# Designing a nanobody against a bacterial serine protease

The starting design is a 115-residue nanobody modelled against a serine protease from Pseudomonadota, with all three CDR loops resting on a largely helical patch.

Target sequence: MPEHNTAPKWDVALAALAEDEYGKKQVPLKLNDFRRLATEYRIRFDDIMVTLFELVRHGHWRYLDRDGNPVDLPADTLDKLYVNRRLQEVDLQDFDGGWEPLTRAAAG

Starting nanobody: QLQLVESGGGLVQAGGSMRLSCAASRNIEHLLVGWHRQAPGKQRELVAKIIGRKTDYADSVKGRFTISRDNTKNTVYLQMNSLKVEDTAVYYCAAFELASRQEYWGQGTQVTVSS

Numbering runs sequentially along each chain and follows no antibody scheme. In CDR1, H30 hydrogen-bonds to target E40 and leans on target Y41. In CDR2, I51 covers target A16 and L17, while K54 forms a salt bridge with target E19. In CDR3, F96 and L98 gather around target W10 and A13, R101 pairs with target D47, and E103 pairs with target K9.

None of these nanobodies has been made or assayed, so every structure and binding effect is a prediction. Each step mutates the parent sequence, meaning the best design so far, and is compared with it.

## Step 1: G52R

Q: What happens when G52R puts an arginine into CDR2?

A: Computed binding goes up, and G52R joins the parent sequence. Glycine only grazes target D20. Arginine reaches across target L17 and Y41 and forms salt bridges with target D20 and E21, while binder L98 also gains contact with target Y41. These additions appear to outweigh the nearby positive charge of target K24.

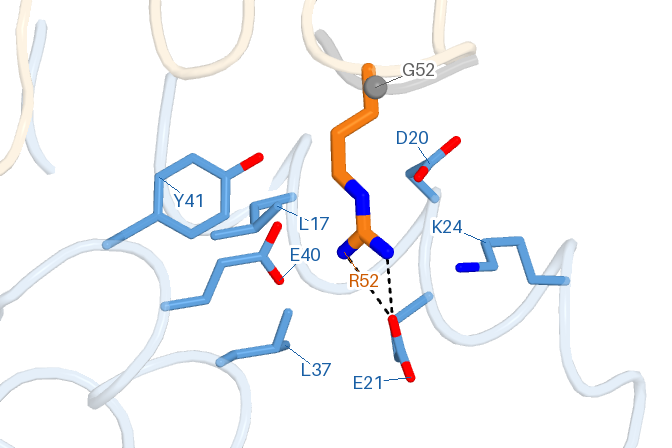
G52R, with the old residue in gray, the new one in orange and target residues including L17, D20, E21 and Y41 in blue. Throughout, dashed lines are the polar contacts of just the one model drawn; a bond that most other predictions lack is treated as absent in the text.

## Step 2: K49S, R52Q, K54W and F96Y

Q: How do K49S, R52Q and K54W in CDR2 fare alongside F96Y in CDR3?

A: They bring a large predicted loss. In the parent sequence, K49 touches target V12, R52 and K54 pair with target acids E19, D20 and E21, and F96 lies against target K9, W10 and A13. The variant cannot be placed reliably. Removing positive charges from an acidic surface is a plausible cause, but no single mutation can be blamed.

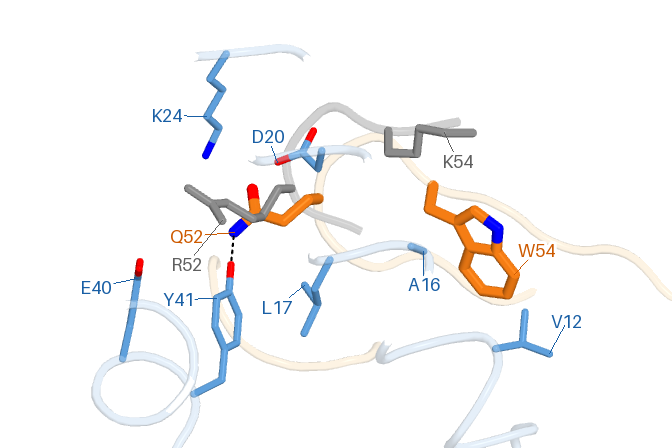
R52Q and K54W near target A16, L17, D20 and Y41.

## Step 3: H30Y, R52V, R53E and K54D

Q: What comes of combining H30Y in CDR1 with R52V, R53E and K54D in CDR2?

A: Computed binding goes down sharply. The mutations replace the histidine bonded to target E40 and turn a basic stretch acidic beside target E19, D20 and E21. Repulsion may contribute, although the model gives no dependable arrangement from which to read new contacts.

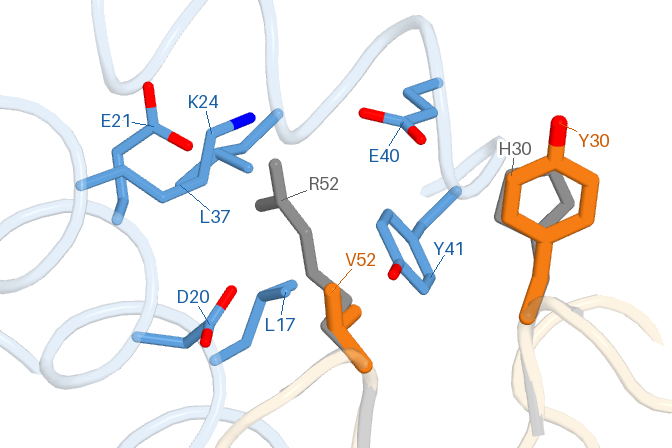
R52V and H30Y, laid onto the parent's pose, near target D20, E21, E40 and Y41.

## Step 4: R52K, R53F, K54H and F96D

Q: What do R52K, R53F, K54H and F96D do together?

A: The predicted loss is large, and the nanobody's position becomes uncertain. Lysine keeps the charge at binder position 52, but a mostly neutral histidine is unlikely to replace the salt bridge from K54 to target E19. F96D also puts a charge where a ring meets target W10 and A13. Their separate effects are unknown.

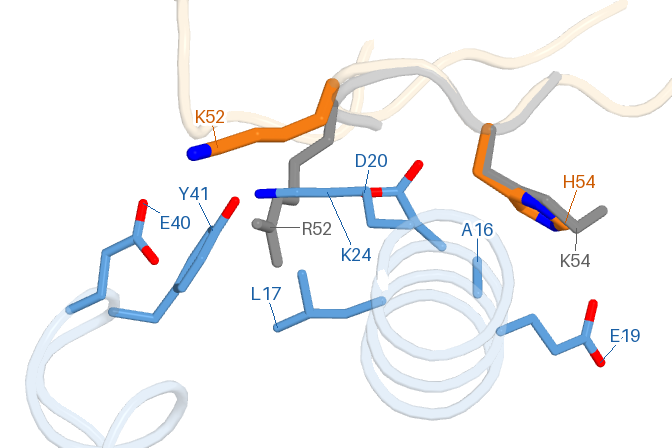
R52K and K54H, overlaid on the parent's pose, with target A16, E19, D20 and Y41.

## Step 5: R53E

Q: What does the CDR2 charge reversal R53E do by itself?

A: It gives a predicted gain and is carried forward. Arginine hydrogen-bonds to target D20 through its backbone, which needs no particular side chain. Glutamate lies against target K24, whose positive charge may compensate for the closeness of acidic target D20. R53E is also part of step 3, so a losing combination can conceal a useful mutation.

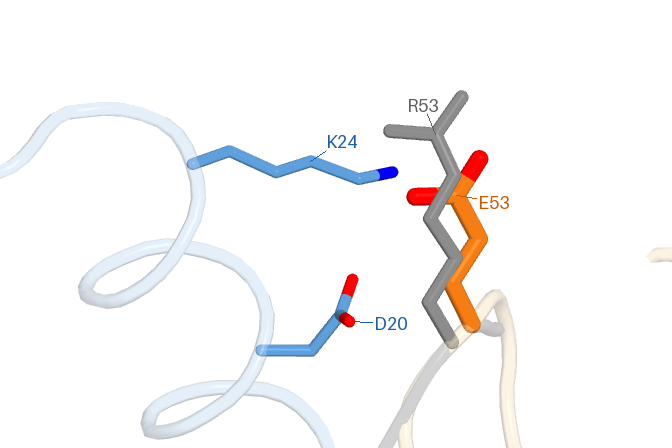
R53E beside target D20 and K24.

## Step 6: R101V

Q: How does the design respond to R101V in CDR3?

A: Computed binding falls a long way. Arginine lies along target W10 and forms a salt bridge with target D47. The short, uncharged valine keeps no lasting contact with the target, and the nanobody shifts, suggesting that R101 helps hold it in place.

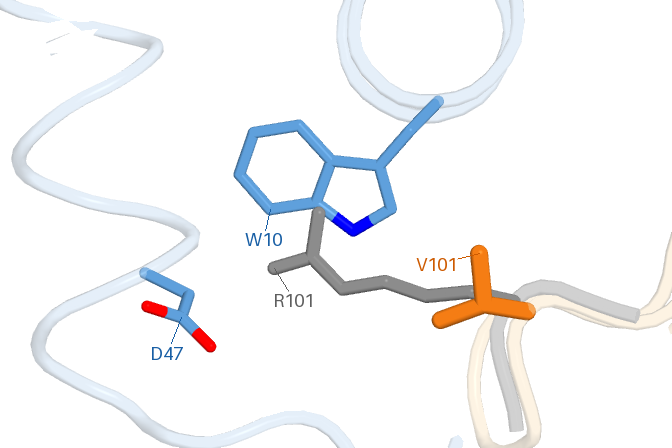
R101V with target W10 and D47.

## Step 7: H30V

Q: What is the effect of H30V in CDR1?

A: The result is a large predicted loss. Valine still touches target Y41 but gives up histidine's hydrogen bond and contact with target E40. Binder E29 is also no longer close to the like charge of target E40, yet any relief seems too small to replace that polar link.

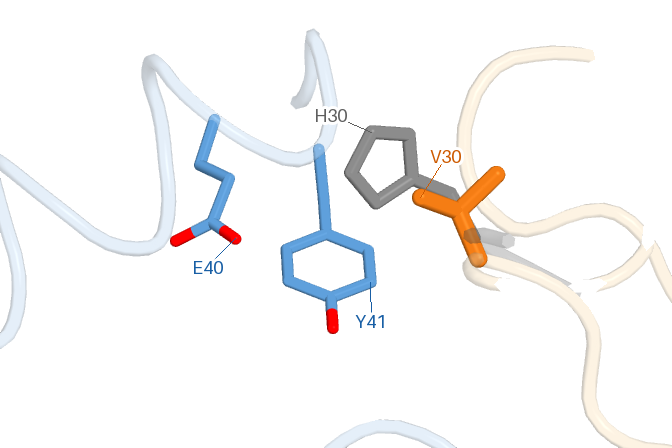
H30V next to target E40 and Y41.

## Step 8: R101Y

Q: What if R101Y places an aromatic ring in CDR3?

A: Computed binding drops steeply, and the model finds no trustworthy placement. Tyrosine could in principle lie against target W10, as arginine does, but it cannot form the salt bridge with target D47. That missing interaction is a likely reason.

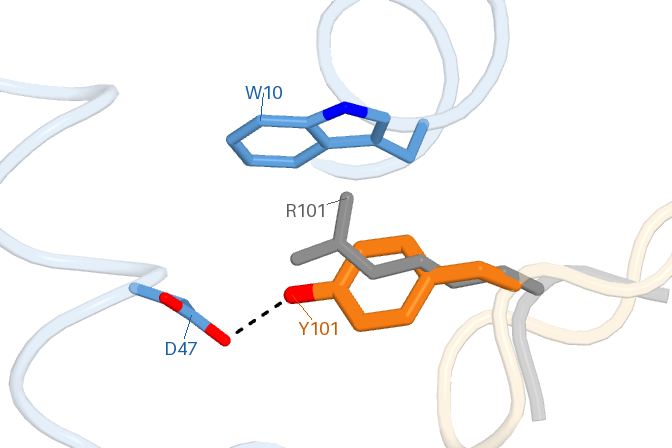
R101Y near target W10 and D47.

## Step 9: H30I, L32I, L98Y and R101K

Q: Where do H30I and L32I in CDR1, with L98Y and R101K in CDR3, take the design?

A: They lead to a heavy predicted loss. In the parent sequence, H30 bonds to target E40, L32 touches target P8 and A13, L98 sits among target W10, A13, L14 and Y41, and R101 pairs with target D47. The variant's contacts are too uncertain to describe. Losing histidine echoes step 7, but this combination cannot show whether lysine alone would serve at binder position 101.

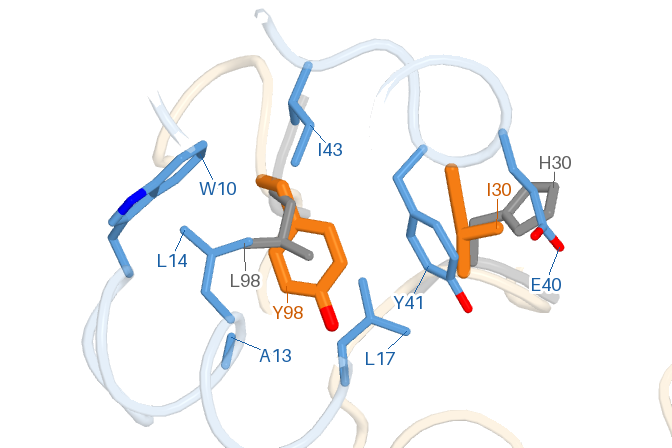
L98Y and H30I, superimposed on the parent's pose, among target W10, L14, E40 and Y41.

## Step 10: R101T

Q: How does R101T, which brings a small polar side chain, compare?

A: Computed binding goes far down. Threonine only brushes target W10 and makes no salt bridge with target D47. Together with valine and tyrosine, it suggests that this site needs both reach and positive charge.

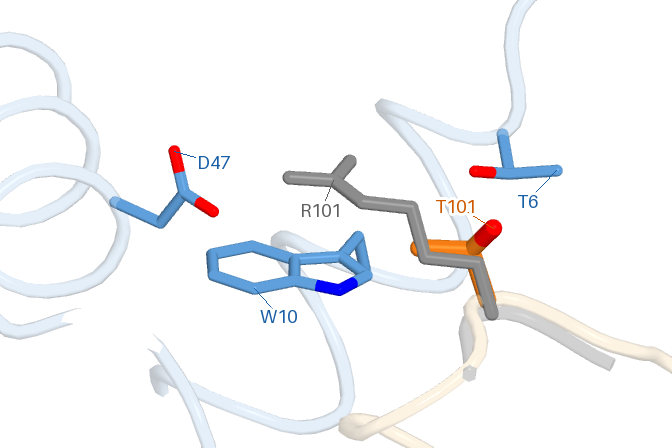
R101T with target T6, W10 and D47.

## Step 11: L31F, I51V, R52G and L98F

Q: What follows from L31F, I51V, R52G and L98F, spread over all three CDRs?

A: Computed binding rises, and all four enter the parent sequence. F98 keeps leucine's contacts with target W10, A13, L14 and Y41 and extends to target L17 and I43. V51 touches target A16 and L17, where the parent's isoleucine touches only the former. Binder position 31 makes no persistent target contact before or after.

R52G restores the original glycine and gives up the salt bridges from step 1. Binder K54 loses contact with target A16, while binder E29 and E53 are no longer close to the like charges of target E40 and D20. Fuller filling of the hydrophobic pocket by F98 is an appealing explanation, but its share is not isolated.

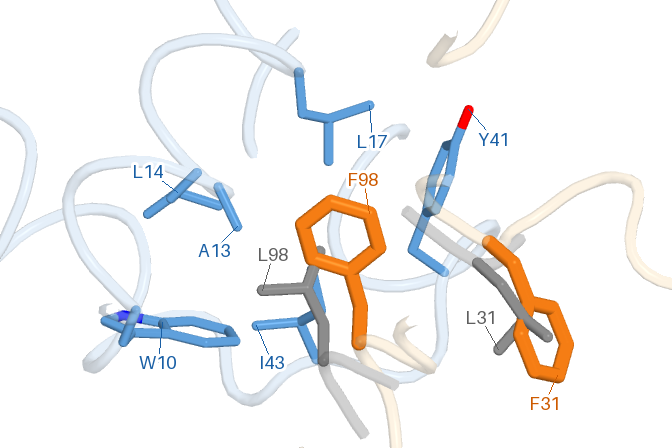
L98F and L31F, with target W10, A13, L14, L17, Y41 and I43.

## Step 12: F98M

Q: What happens when F98M exchanges the ring for a flexible chain?

A: A large predicted loss follows. Methionine still meets target A13, L14, L17 and Y41 but loses target W10 and I43, and binder K54 regaining target A16 does not compensate. Both leucine and phenylalanine reach target W10, so shape seems to matter here as well as hydrophobicity.

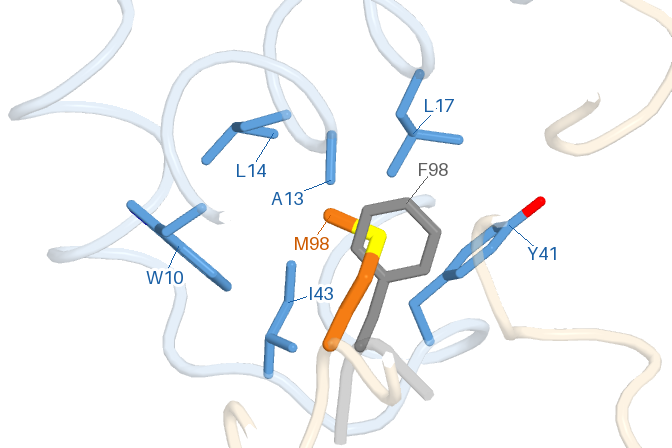
F98M among target W10, L14, L17, Y41 and I43.

## Step 13: E103R

Q: What does reversing a CDR3 charge with E103R do?

A: It sends computed binding sharply down. In the parent sequence, glutamate rests against P8 in the target's N-terminal loop. Arginine finds no stable partner, and binder V51 loses target L17. Losing hold of that loop may be part of the cause.

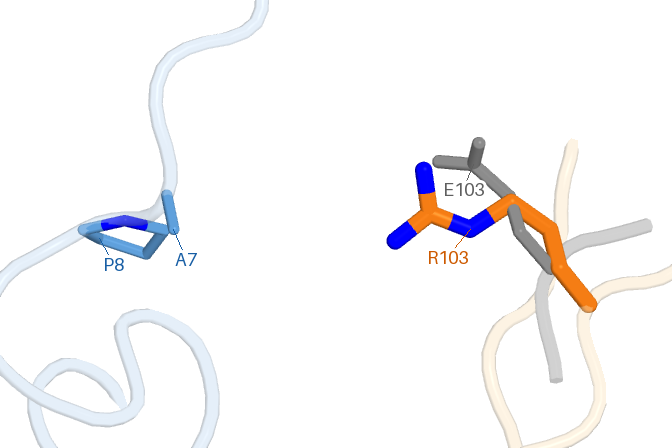
E103R near target A7 and P8.

## Step 14: E103D

Q: And E103D, which shortens the side chain but keeps its charge?

A: Computed binding is essentially unchanged, so the parent sequence keeps E103. Aspartate touches target A7 instead of P8, and binder K54 gains contact with target A16. One contact with the loop appears roughly as useful as the other.

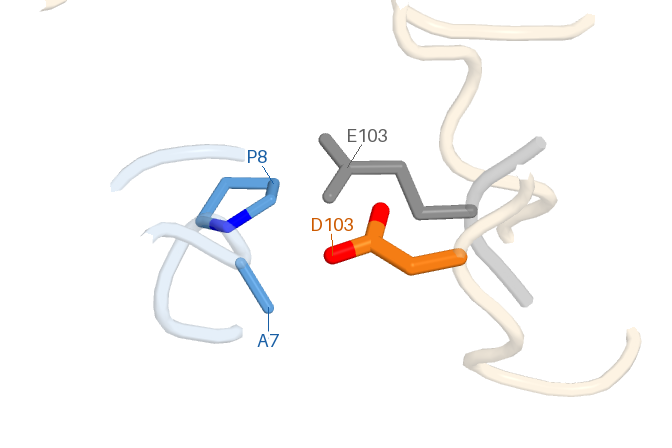
E103D beside target A7 and P8.

## Step 15: V51P

Q: How does the design take to a CDR2 proline, with V51P?

A: The predicted loss is severe. Valine covers the nonpolar target residues A16 and L17, whereas proline meets target D20. Binder E53 touches target G23 but loses target K24 and its backbone hydrogen bond to target D20, and binder K54 no longer rests on target E19. Proline's constrained backbone probably reshapes the loop.

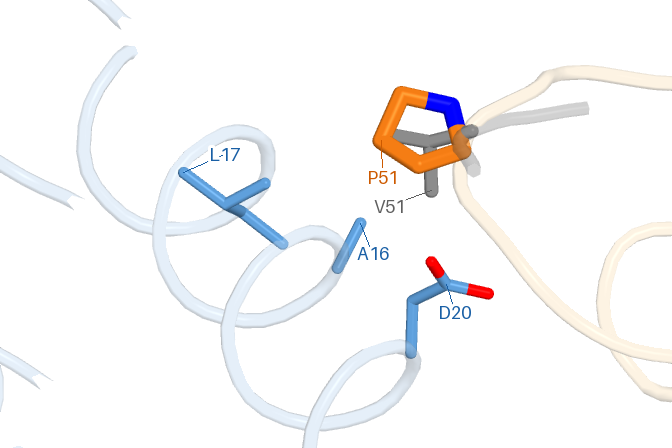
V51P with target A16, L17 and D20.

## Step 16: G52V

Q: What results from adding a branched side chain with G52V?

A: Computed binding goes down by a wide margin. Glycine skims target D20 and Y41, while valine presses a nonpolar group against that aspartate. Binder E53 also loses target K24 and ends up near the like charge of target D20. Since arginine gives a predicted gain here in an earlier parent sequence, the trouble is probably valine's branching or lack of charge rather than size alone.

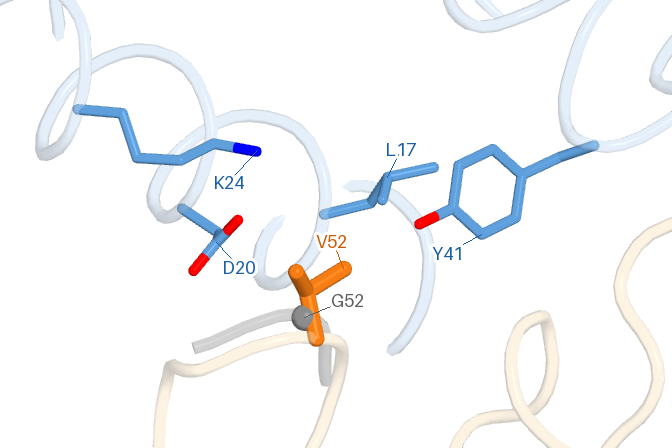
G52V near target L17, D20, K24 and Y41.

## Step 17: A99Q

Q: What does a longer, polar side chain do when A99Q is made in CDR3?

A: Computed binding stays about level, and A99 is retained. Alanine and glutamine both lie against target R42, so the extra length apparently finds nothing more to engage.

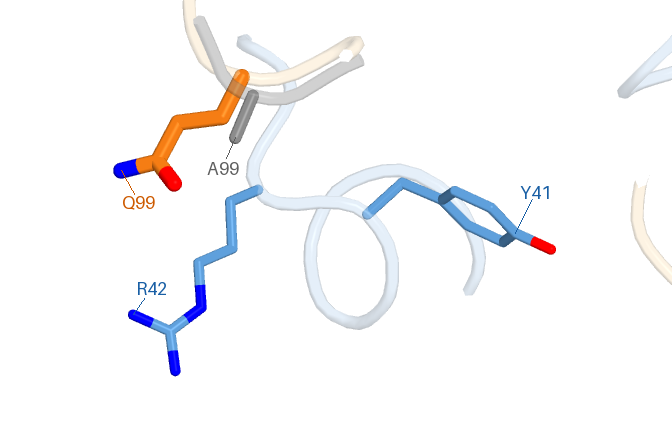
A99Q alongside target Y41 and R42.

## Step 18: E103Y

Q: What happens when E103Y replaces an acid with an aromatic residue?

A: There is a predicted gain, and the mutation is kept. Where glutamate touches only target P8, tyrosine covers target A7 and P8 and hydrogen-bonds to the proline's backbone. Binder framework residues H36 and L46 now meet target A7 and P8 respectively, and binder K49 also reaches target P8. Tyrosine seems to help settle the target's loop against the nanobody's flank.

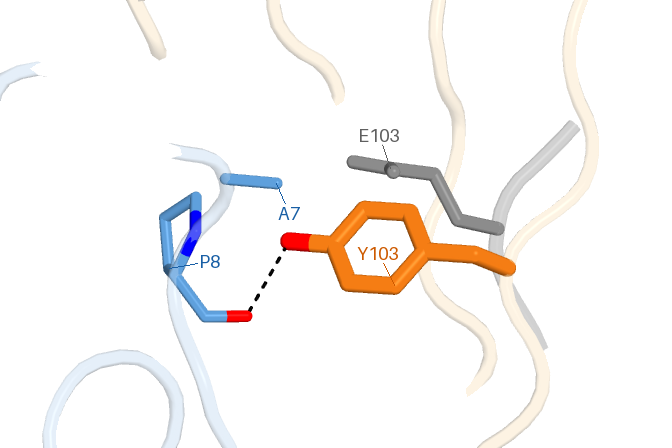
E103Y with target A7 and P8.

## The resulting design

The best design overall comes from step 18 and carries L31F, I51V, R53E, L98F and E103Y, with binder position 52 back at glycine. Its computed binding is far above that of the start, and its interface is modelled with confidence.

Final nanobody: QLQLVESGGGLVQAGGSMRLSCAASRNIEHFLVGWHRQAPGKQRELVAKIVGEKTDYADSVKGRFTISRDNTKNTVYLQMNSLKVEDTAVYYCAAFEFASRQYYWGQGTQVTVSS

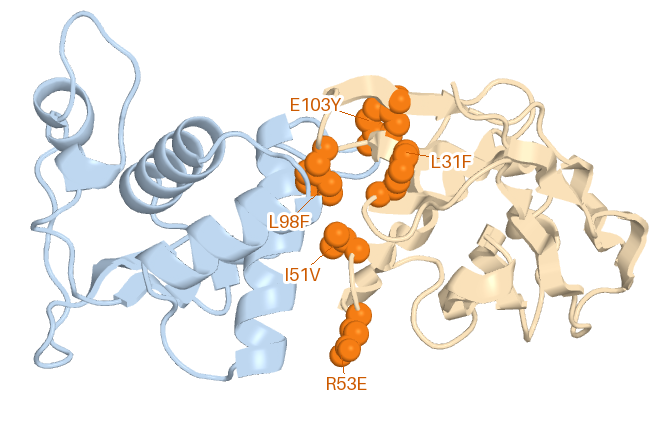
The final complex, with the target in pale blue, the binder in pale orange and side chains that differ from the start as orange spheres.

## What this target wants from a binder

The predictions favor a hydrophobic center, with binder F98 filling the pocket lined by target W10, A13, L14, L17, Y41 and I43, and binder F96 alongside. Around it they favor specific polar partners: histidine at binder position 30 for target E40, and arginine at binder position 101 for target D47 and W10. Tyrosine at binder position 103 extends the interface onto target A7 and P8.

Along the target helix from A16 to K24, the favored CDR2 has a small hydrophobic V51, an E53 beside the target's lysine and a K54 paired with target E19. Binder K54 and F96 are only ever mutated in combinations, so their importance rests mainly on their contacts. Binder position 52 accommodates glycine or, in an earlier background, arginine, and position 99 accepts alanine or glutamine.

In the binder, the predictions argue against valine at 30 or 52, proline at 51, methionine at 98, uncharged replacements at 101, arginine at 103, and combinations that disturb several established contacts at once.